The target is a putative phage metallopeptidase domain-containing protein from Thermofilum, and the sequence used here may be a single domain of it.

Target sequence: MAKLRYERDPETEKLVRKIVVCLRLDWIDPSRVYVVKSRKSASNAIARIYGLPKVFQVSLGLEPCYVIELISEKFDRLPEEEKIKVLLHELMHIPKTFSGGLRPHGRYTSKRTIDKLYAMLRDAKKSGSC

The site combines loops and helices. The target's loops supply R24, D26, W27 and K96, while its helices supply the nonpolar L23, M92, L117, M120 and A124, along with R107, Y108, T113 and K116. The binder is a nanobody (VHH) of 123 residues, numbered sequentially along the chain.

Starting design: QVQLQESGGGLVQPGGSLRLSCAASGFDFEDYYMNWVRQAPGEGREWVSSIYQSDRSTYYADSVKGRFTIARDNVKNTLYLLMDSLKSDDTAVYYCARSDFSPLWSLSFIESWGQGTQVTVSS

Predicted complex (target, then binder):
């Protein structure tokens, strides 16, 4: 069985940074959110988010950061709208402290919230303000 | 329960200045975007300005950039709007509003409103 493999996805990182700035998600440092694609994941998820645990931050002298994993087999085939909504969903797990922890599923990750955020992003692109 | 109370409105001449205040209670003030929204007679509500937390991320509508300054005091739980170079087009009821996200040019995420304070700019 082939081993789980990760590769950086700089193009999606650029998209994530644009989303964060465009929607003014001010608690998110866009320079500290990374994206990787994975293959051979056992997960049923389309994407996952990781925060750098505080013990690693202290031990390695690192600032807080986050990684969004896109499960290539499931993510790559999505329409653009659904890809953006997946990214929005993962970003909403980032708490206001931006400390390497994760917010659980709830109001911020609900379909209603994600749909509203997507609509705002689409409208910003249409008007040229993003 | 969320309470927002605006004050500081009044009558001024064109070119004049006012400072609006909004006293906030019933929630963790610094955890939210705070917003000023205005409504001119016979018109819909127009987003004016927003500020986030202690990062001092501030945003302004094009119509007020360079003339208005938003600020917050997280110790006193008070939001401010300093309005300079006032024009007749600035005549409106000004509302303090709380939101989970920046409303941008839309009011979609505003769930709590003050009662408003009247600003009238006339010669």
């Amino acid at each position: 069985m082939a081993k789980l493999r990760y590769e950086r996805d700089p193009e999606t990182e650029k998209l994530v940074r644009k989303i964060v700035v465009c929607l003014r998600l001010d608690w998110i440092d866009p320079s500290r959110v990374y994206v990787v694609k994975s293959r051979k994941s056992a997960s049923n998820a389309i994407a996952r988010i990781y925060g750098l645990p505080k013990v690693f931050q202290v031990s390695l002298g690192l600032e807080p950061c986050y990684v969004i994993e896109l499960i290539s087999e499931k993510f790559d085939r999505l329409p653009e709208e659904e890809k953006i909504k997946v990214l929005l969903h993962e970003l909403m797990h980032i708490p206001k402290t931006f400390s390497g922890g994760l917010r659980p599923h709830g109001r911020y990750t609900s379909k209603r919230t994600i749909d509203k955020l997507y609509a705002m992003l689409r409208d910003a692109k249409k008007s040229g303000s993003c | 329960q969320v309470q927002l109370q605006e004050s500081g409105g009044g009558l001024v001449q064109p070119g004049g200045s006012l400072r609006l205040s909004c006293a906030a209670s019933g929630f963790d003030f610094e955890d939210y975007y705070m917003n000023w929204v205005r409504q001119a007679p016979g018109e819909g509500r127009e987003w004016v300005s927003s500020i986030y937390q202690s990062d001092r991320s501030t945003y302004y509508a094009d119509s007020v950039k360079g003339r208005f300054t938003i600020a917050r005091d997280n110790v006193k739980n008070t939001l401010y709007l300093l309005m300079d170079s006032l024009k007749s087009d600035d005549t409106a009821v000004y509302y303090c509003a709380r939101s989970d996200f920046s409303p941008l040019w839309s009011l979609s995420f505003i769930e709590s409103w003050g009662q408003g304070t009247q600003v009238t700019v006339s010669s």

At the outset, the binder's Y33 in CDR1 and Y52, S57 and Y59 in CDR2 gather around target D26, while CDR3 lies mostly against the helices. All structures and effects on binding described here are computed predictions, not measurements.

The first step, Q53R in CDR2, seems to help predicted binding. The binder's glutamine has no steady partner, whereas the arginine donates a hydrogen bond to the backbone of target K96. Its longer reach probably lets it touch a loop that glutamine misses. R53 is carried forward.

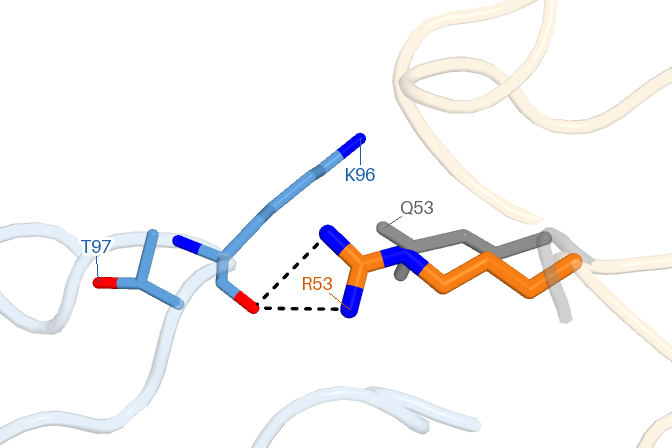
Q53R is shown near target K96 and T97, with the old side chain in gray, the new one in orange and target residues in blue. Here and below, any dashes link polar atoms that lie close in one sampled model; the text goes by what most predictions agree on, which may be fewer bonds.

The P103Y variant, altered in CDR3, is predicted to bind far worse than the best design so far. The proline only grazes target M120, yet with tyrosine the binder cannot be placed reliably. So light a contact does not explain the loss; proline may hold the loop in shape, or the larger ring may not fit. P103 stays.

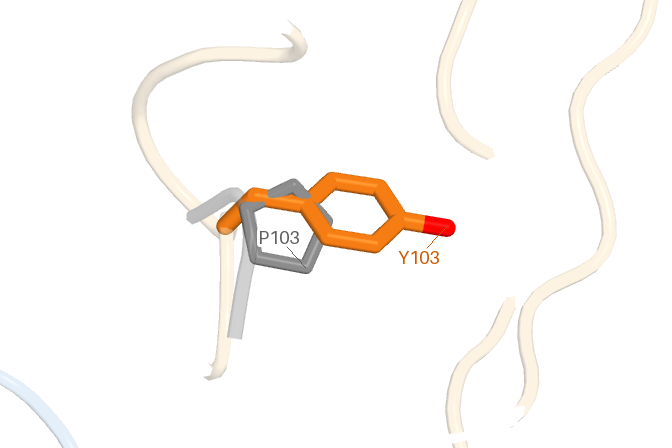
The binder's P103Y mutation is shown in close-up.

D100W, also in CDR3, makes the modelled binder stickier toward the target. Aspartate forms a salt bridge with target R107 and a hydrogen bond with target Y108. Tryptophan gives these up, but keeps the backbone hydrogen bond to target K96 and rests against both K96 and Y108. Elsewhere, binder E111 gains a hydrogen bond to target Y108, and binder W105 meets target S129. Covering a lysine's hydrocarbon stem and a tyrosine ring may be worth more here than pairing charges. W100 is kept.

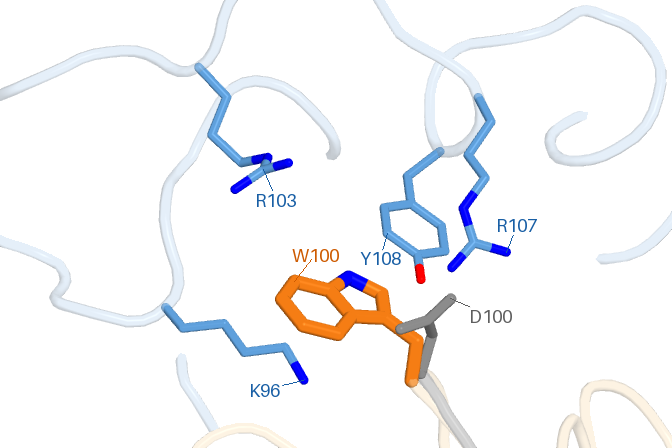
D100W is shown with target K96, R103, R107 and Y108.

F109Y in CDR3 is expected to impair binding severely. Phenylalanine lies against target K116, L117 and M120. Tyrosine retains K116 and M120 but exchanges the nonpolar contact with L117 for a hydrogen bond to its backbone. Binder L104 also loses target L23 and M120, while binder W105 picks up M120. The added hydroxyl appears to disturb a close hydrophobic fit, so F109 stays.

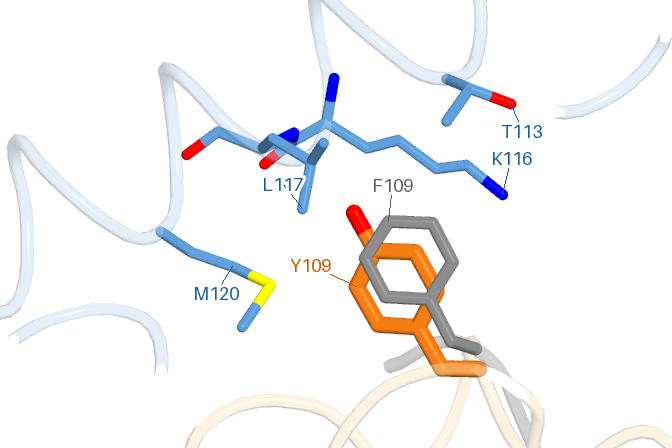
F109Y is shown with target T113, K116, L117 and M120.

The binder carrying R53M falls far short of the best design so far in predicted binding. Methionine's side chain cannot donate arginine's hydrogen bond to the backbone of target K96, and no dependable bound arrangement emerges. The original glutamine also lacked that bond, so its loss may be only part of the explanation. R53 remains.

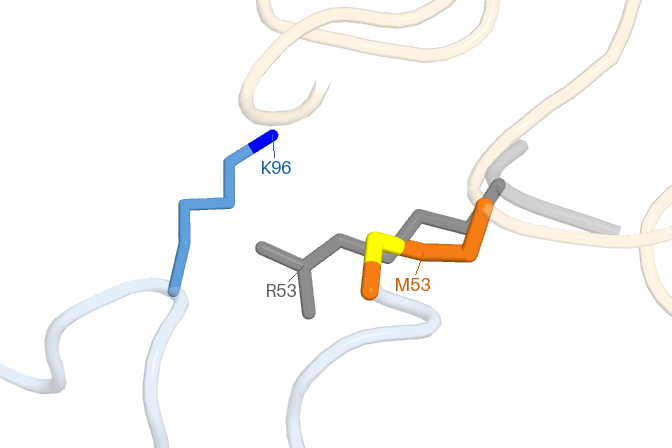
R53M is shown beside target K96.

With D31P+Y52F+S102N+L104W, spread across all three CDRs, the predicted grip on the target tightens. Binder P31 preserves a backbone hydrogen bond to target K96 and now nestles against that residue too. The others keep their predecessors' partners: F52 meets target D26, W27 and K96, N102 meets target R24, and W104 meets target L23, R24 and M120. Binder W105 additionally reaches target M120 and S127. Fuller nonpolar contact is a plausible reason, but no single mutation can take the credit. All four are carried forward.

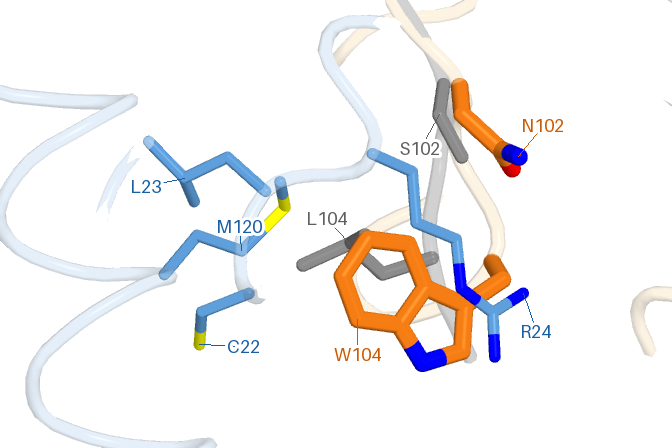
L104W and S102N are shown with target C22, L23, R24 and M120.

F101N in CDR3 seems to hurt predicted binding badly. Phenylalanine sits among target W27, M92, Y108, T113 and L117, a largely hydrophobic cluster drawn from distant parts of the chain. With asparagine, the binder's placement becomes uncertain. A small polar amide probably cannot fill the space the ring occupies, and F101 is retained.

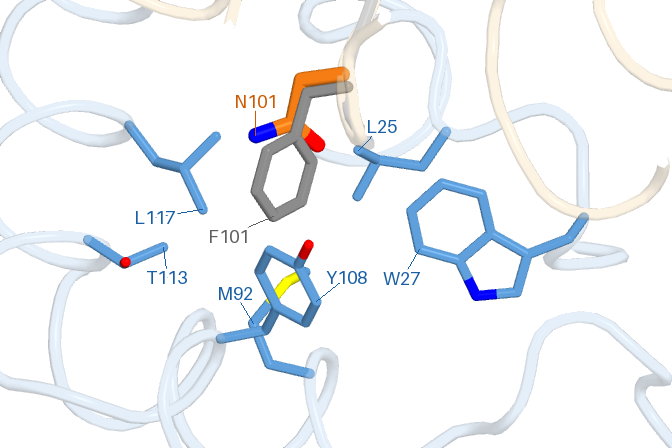
F101N, laid onto the earlier design's pose, is shown with target L25, W27, M92, Y108, T113 and L117.

The N102R variant is computed to bind far worse. Both side chains at this CDR3 position touch target R24, but arginine brings a second positive charge close to it. Repulsion is the likely cause, and the disturbance extends further: binder Y33, S57 and W105 lose contact with target W27, D26 and S127, respectively. N102 stays.

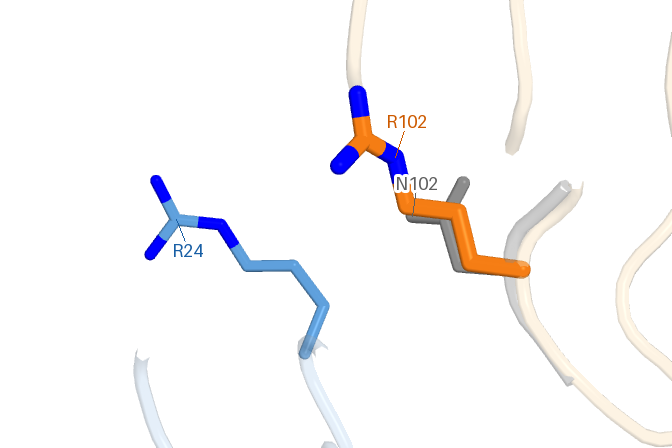
N102R is shown beside target R24.

F109R leaves the modelled binder much less sticky. The phenyl ring that rests on target K116, L117 and M120 gives way to a charged group, and the complex has no reliable predicted geometry. A positive charge is presumably unwelcome between a lysine and nonpolar side chains. The design keeps F109.

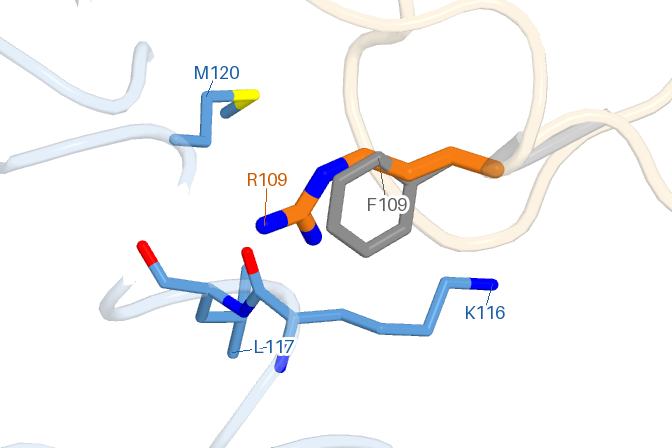
F109R, laid onto the earlier design's pose, is shown with target K116, L117 and M120.

W105L in CDR3 is expected to improve binding. Leucine keeps tryptophan's contacts with target M120, D123 and A124 and drops the one with S127. The contacts alone do not explain the gain, though a smaller hydrophobic side chain may settle more easily against this helix. L105 joins the best design so far.

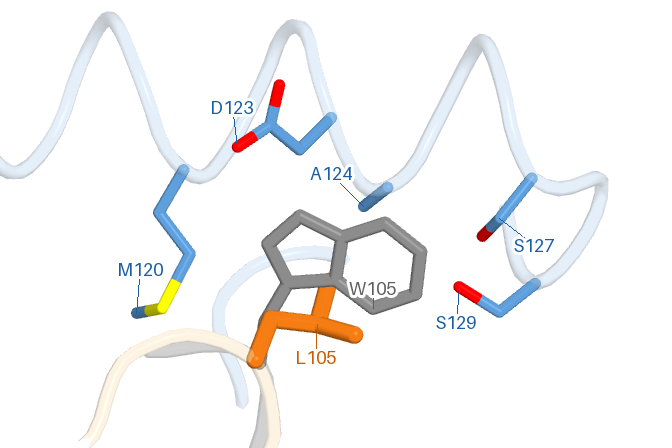
W105L is shown with target M120, D123, A124, S127 and S129.

The binder carrying W100E underperforms the best design so far in predicted binding. Glutamate keeps the backbone hydrogen bond to target K96 and the contact with target Y108, and adds salt bridges to target K96 and R107 and a hydrogen bond to Y108. However, tryptophan's packing against K96 goes, and binder F101 and E111 both lose touch with target Y108. As with the original aspartate, charge pairing seems a poor substitute for the broad ring, perhaps because charged groups must shed water to pair. W100 stays.

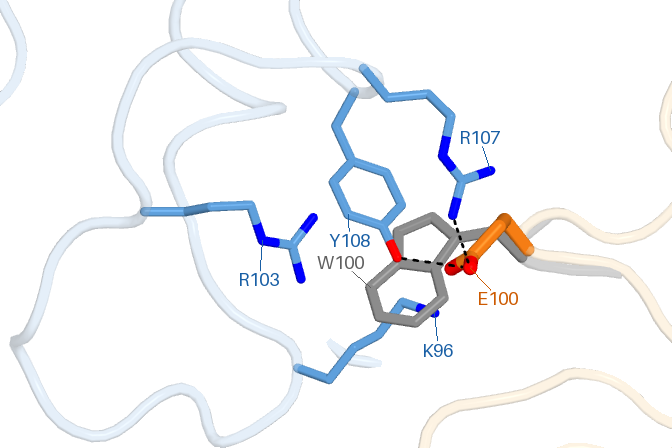
W100E is shown with target K96, R103, R107 and Y108.

With F52R+Y59N+S108Q+F109W, in CDR2 and CDR3, the computed grip loosens sharply. Binder R52 forms a salt bridge with target D26 and a hydrogen bond to the backbone of target K96, while binder R53 loses its own bond there and P31 loses its packing. Binder N59 gives up target D26 and only brushes R24. Binder Q108 trades a backbone hydrogen bond to target K116 for contact with M120, and binder W109 extends to target T113. Binder W104 also shifts from target L23 toward C22 and C130. The new contacts apparently fail to repay those displaced, but the blame cannot be assigned to one mutation. None is kept.

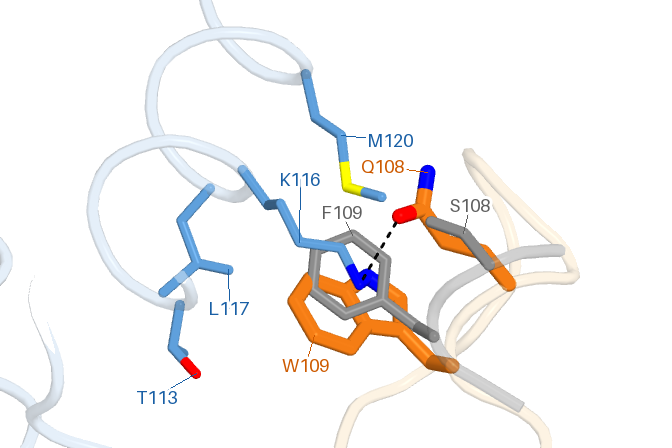
F109W and S108Q are shown with target T113, K116, L117 and M120.

W104R seems to do great harm to predicted binding. Tryptophan covers target L23, R24 and M120; arginine abandons that packing, bonds to the backbone of target C22 and places its charge near R24. Binder Y33 also loses target W27, and binder L105 loses target D123. Lost nonpolar contact and repulsion probably both contribute, the latter echoing N102R. W104 remains.

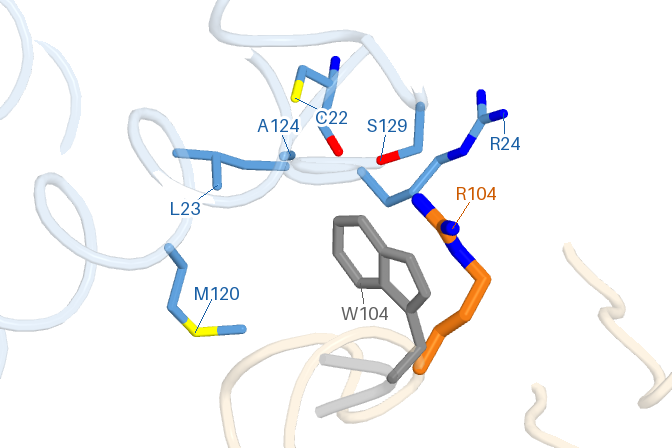
W104R is shown with target C22, L23, R24, M120, A124 and S129.

The Y59Q variant, changed in CDR2, is predicted to bind worse. Tyrosine leans on target R24 and D26 and hydrogen bonds to D26, while glutamine keeps only R24. Binder W104 also exchanges target L23 for S129. Tyrosine likely suits this spot because its rigid ring both covers the loop and carries a hydroxyl out to the aspartate. Y59 stays.

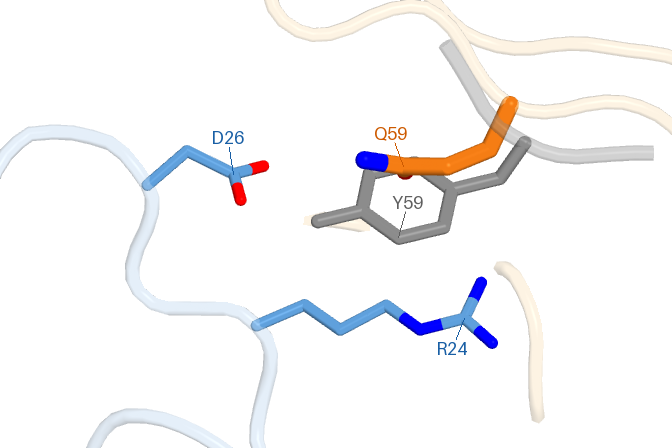
Y59Q is shown with target R24 and D26.

S57F+W104Q+L105Y+F109L renders the binder far less sticky in the prediction. In CDR2, F57 touches target D26 just as serine does. In CDR3, Q104 loses target L23 and M120 and scarcely reaches R24; Y105 keeps target M120 but exchanges D123 and A124 for S129; and L109 no longer reaches target L117. Although binder S106 gains target M120, thinner hydrophobic coverage of the helices is a plausible cause. The individual effects cannot be separated, and the set is dropped.

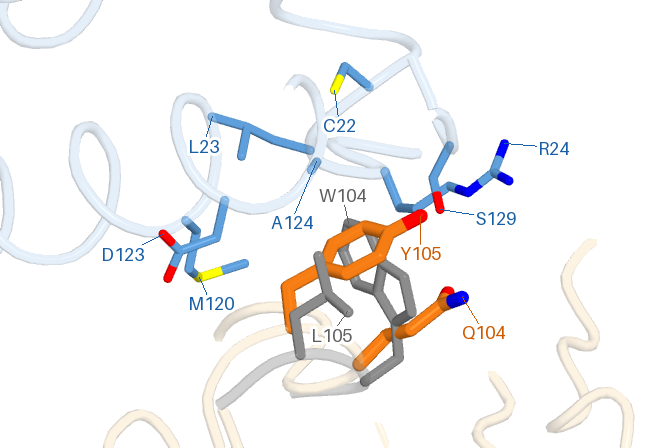
L105Y and W104Q are shown with target C22, L23, R24, M120, D123, A124 and S129.

W104H is expected to impair binding. Histidine still meets target L23 and R24 but misses M120, and binder L105 loses target D123. The smaller, more polar ring seems unable to span the gap from target L23 to M120, which both leucine and tryptophan can bridge. W104 is retained.

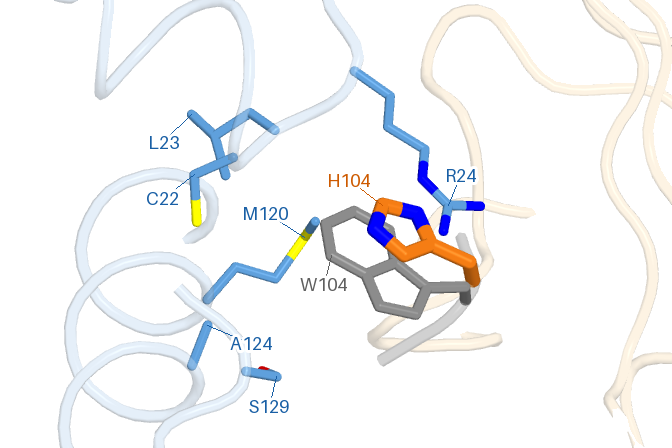
W104H is shown with target C22, L23, R24, M120, A124 and S129.

The best design overall carries D31P+Y52F+Q53R+D100W+S102N+L104W+W105L. It is predicted to bind far better than the starting design, and its interface is modelled with confidence.

Final design: QVQLQESGGGLVQPGGSLRLSCAASGFDFEPYYMNWVRQAPGEGREWVSSIFRSDRSTYYADSVKGRFTIARDNVKNTLYLLMDSLKSDDTAVYYCARSWFNPWLSLSFIESWGQGTQVTVSS

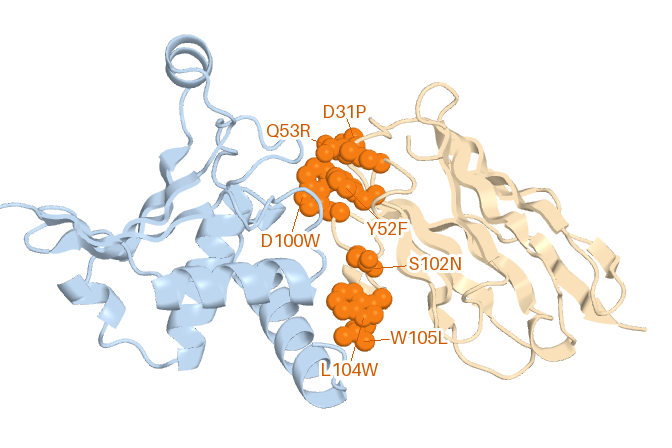
The whole final complex is shown with the target in pale blue, the binder in pale orange and the side chains that differ from the start as orange spheres.

For this target, the predictions favor a CDR3 that lays well-fitted hydrophobic side chains on the helices. Binder F101 belongs in the cluster around target W27, M92 and L117, and binder F109 against target K116, L117 and M120, where even an added hydroxyl is costly. Tryptophan at binder position 100 does better against target K96 and Y108 than either acidic residue. Binder position 104 favors a nonpolar side chain that links target L23 to M120, although tryptophan's advantage over leucine is not isolated. Larger is not always better, since leucine beats tryptophan at binder position 105.

At the target's loops, the predictions favor well-placed hydrogen bond donors: binder R53 for the backbone of target K96, and binder Y59 for target D26, alongside binder Y33, which is never varied. They argue against arginine at binder positions 102 and 104 beside target R24, against polar or charged replacements for F101 and F109, and against exchanging binder P103 for a bulky ring, however little the proline touches. A new salt bridge or hydrogen bond is not expected to help here when it comes at the cost of hydrophobic packing.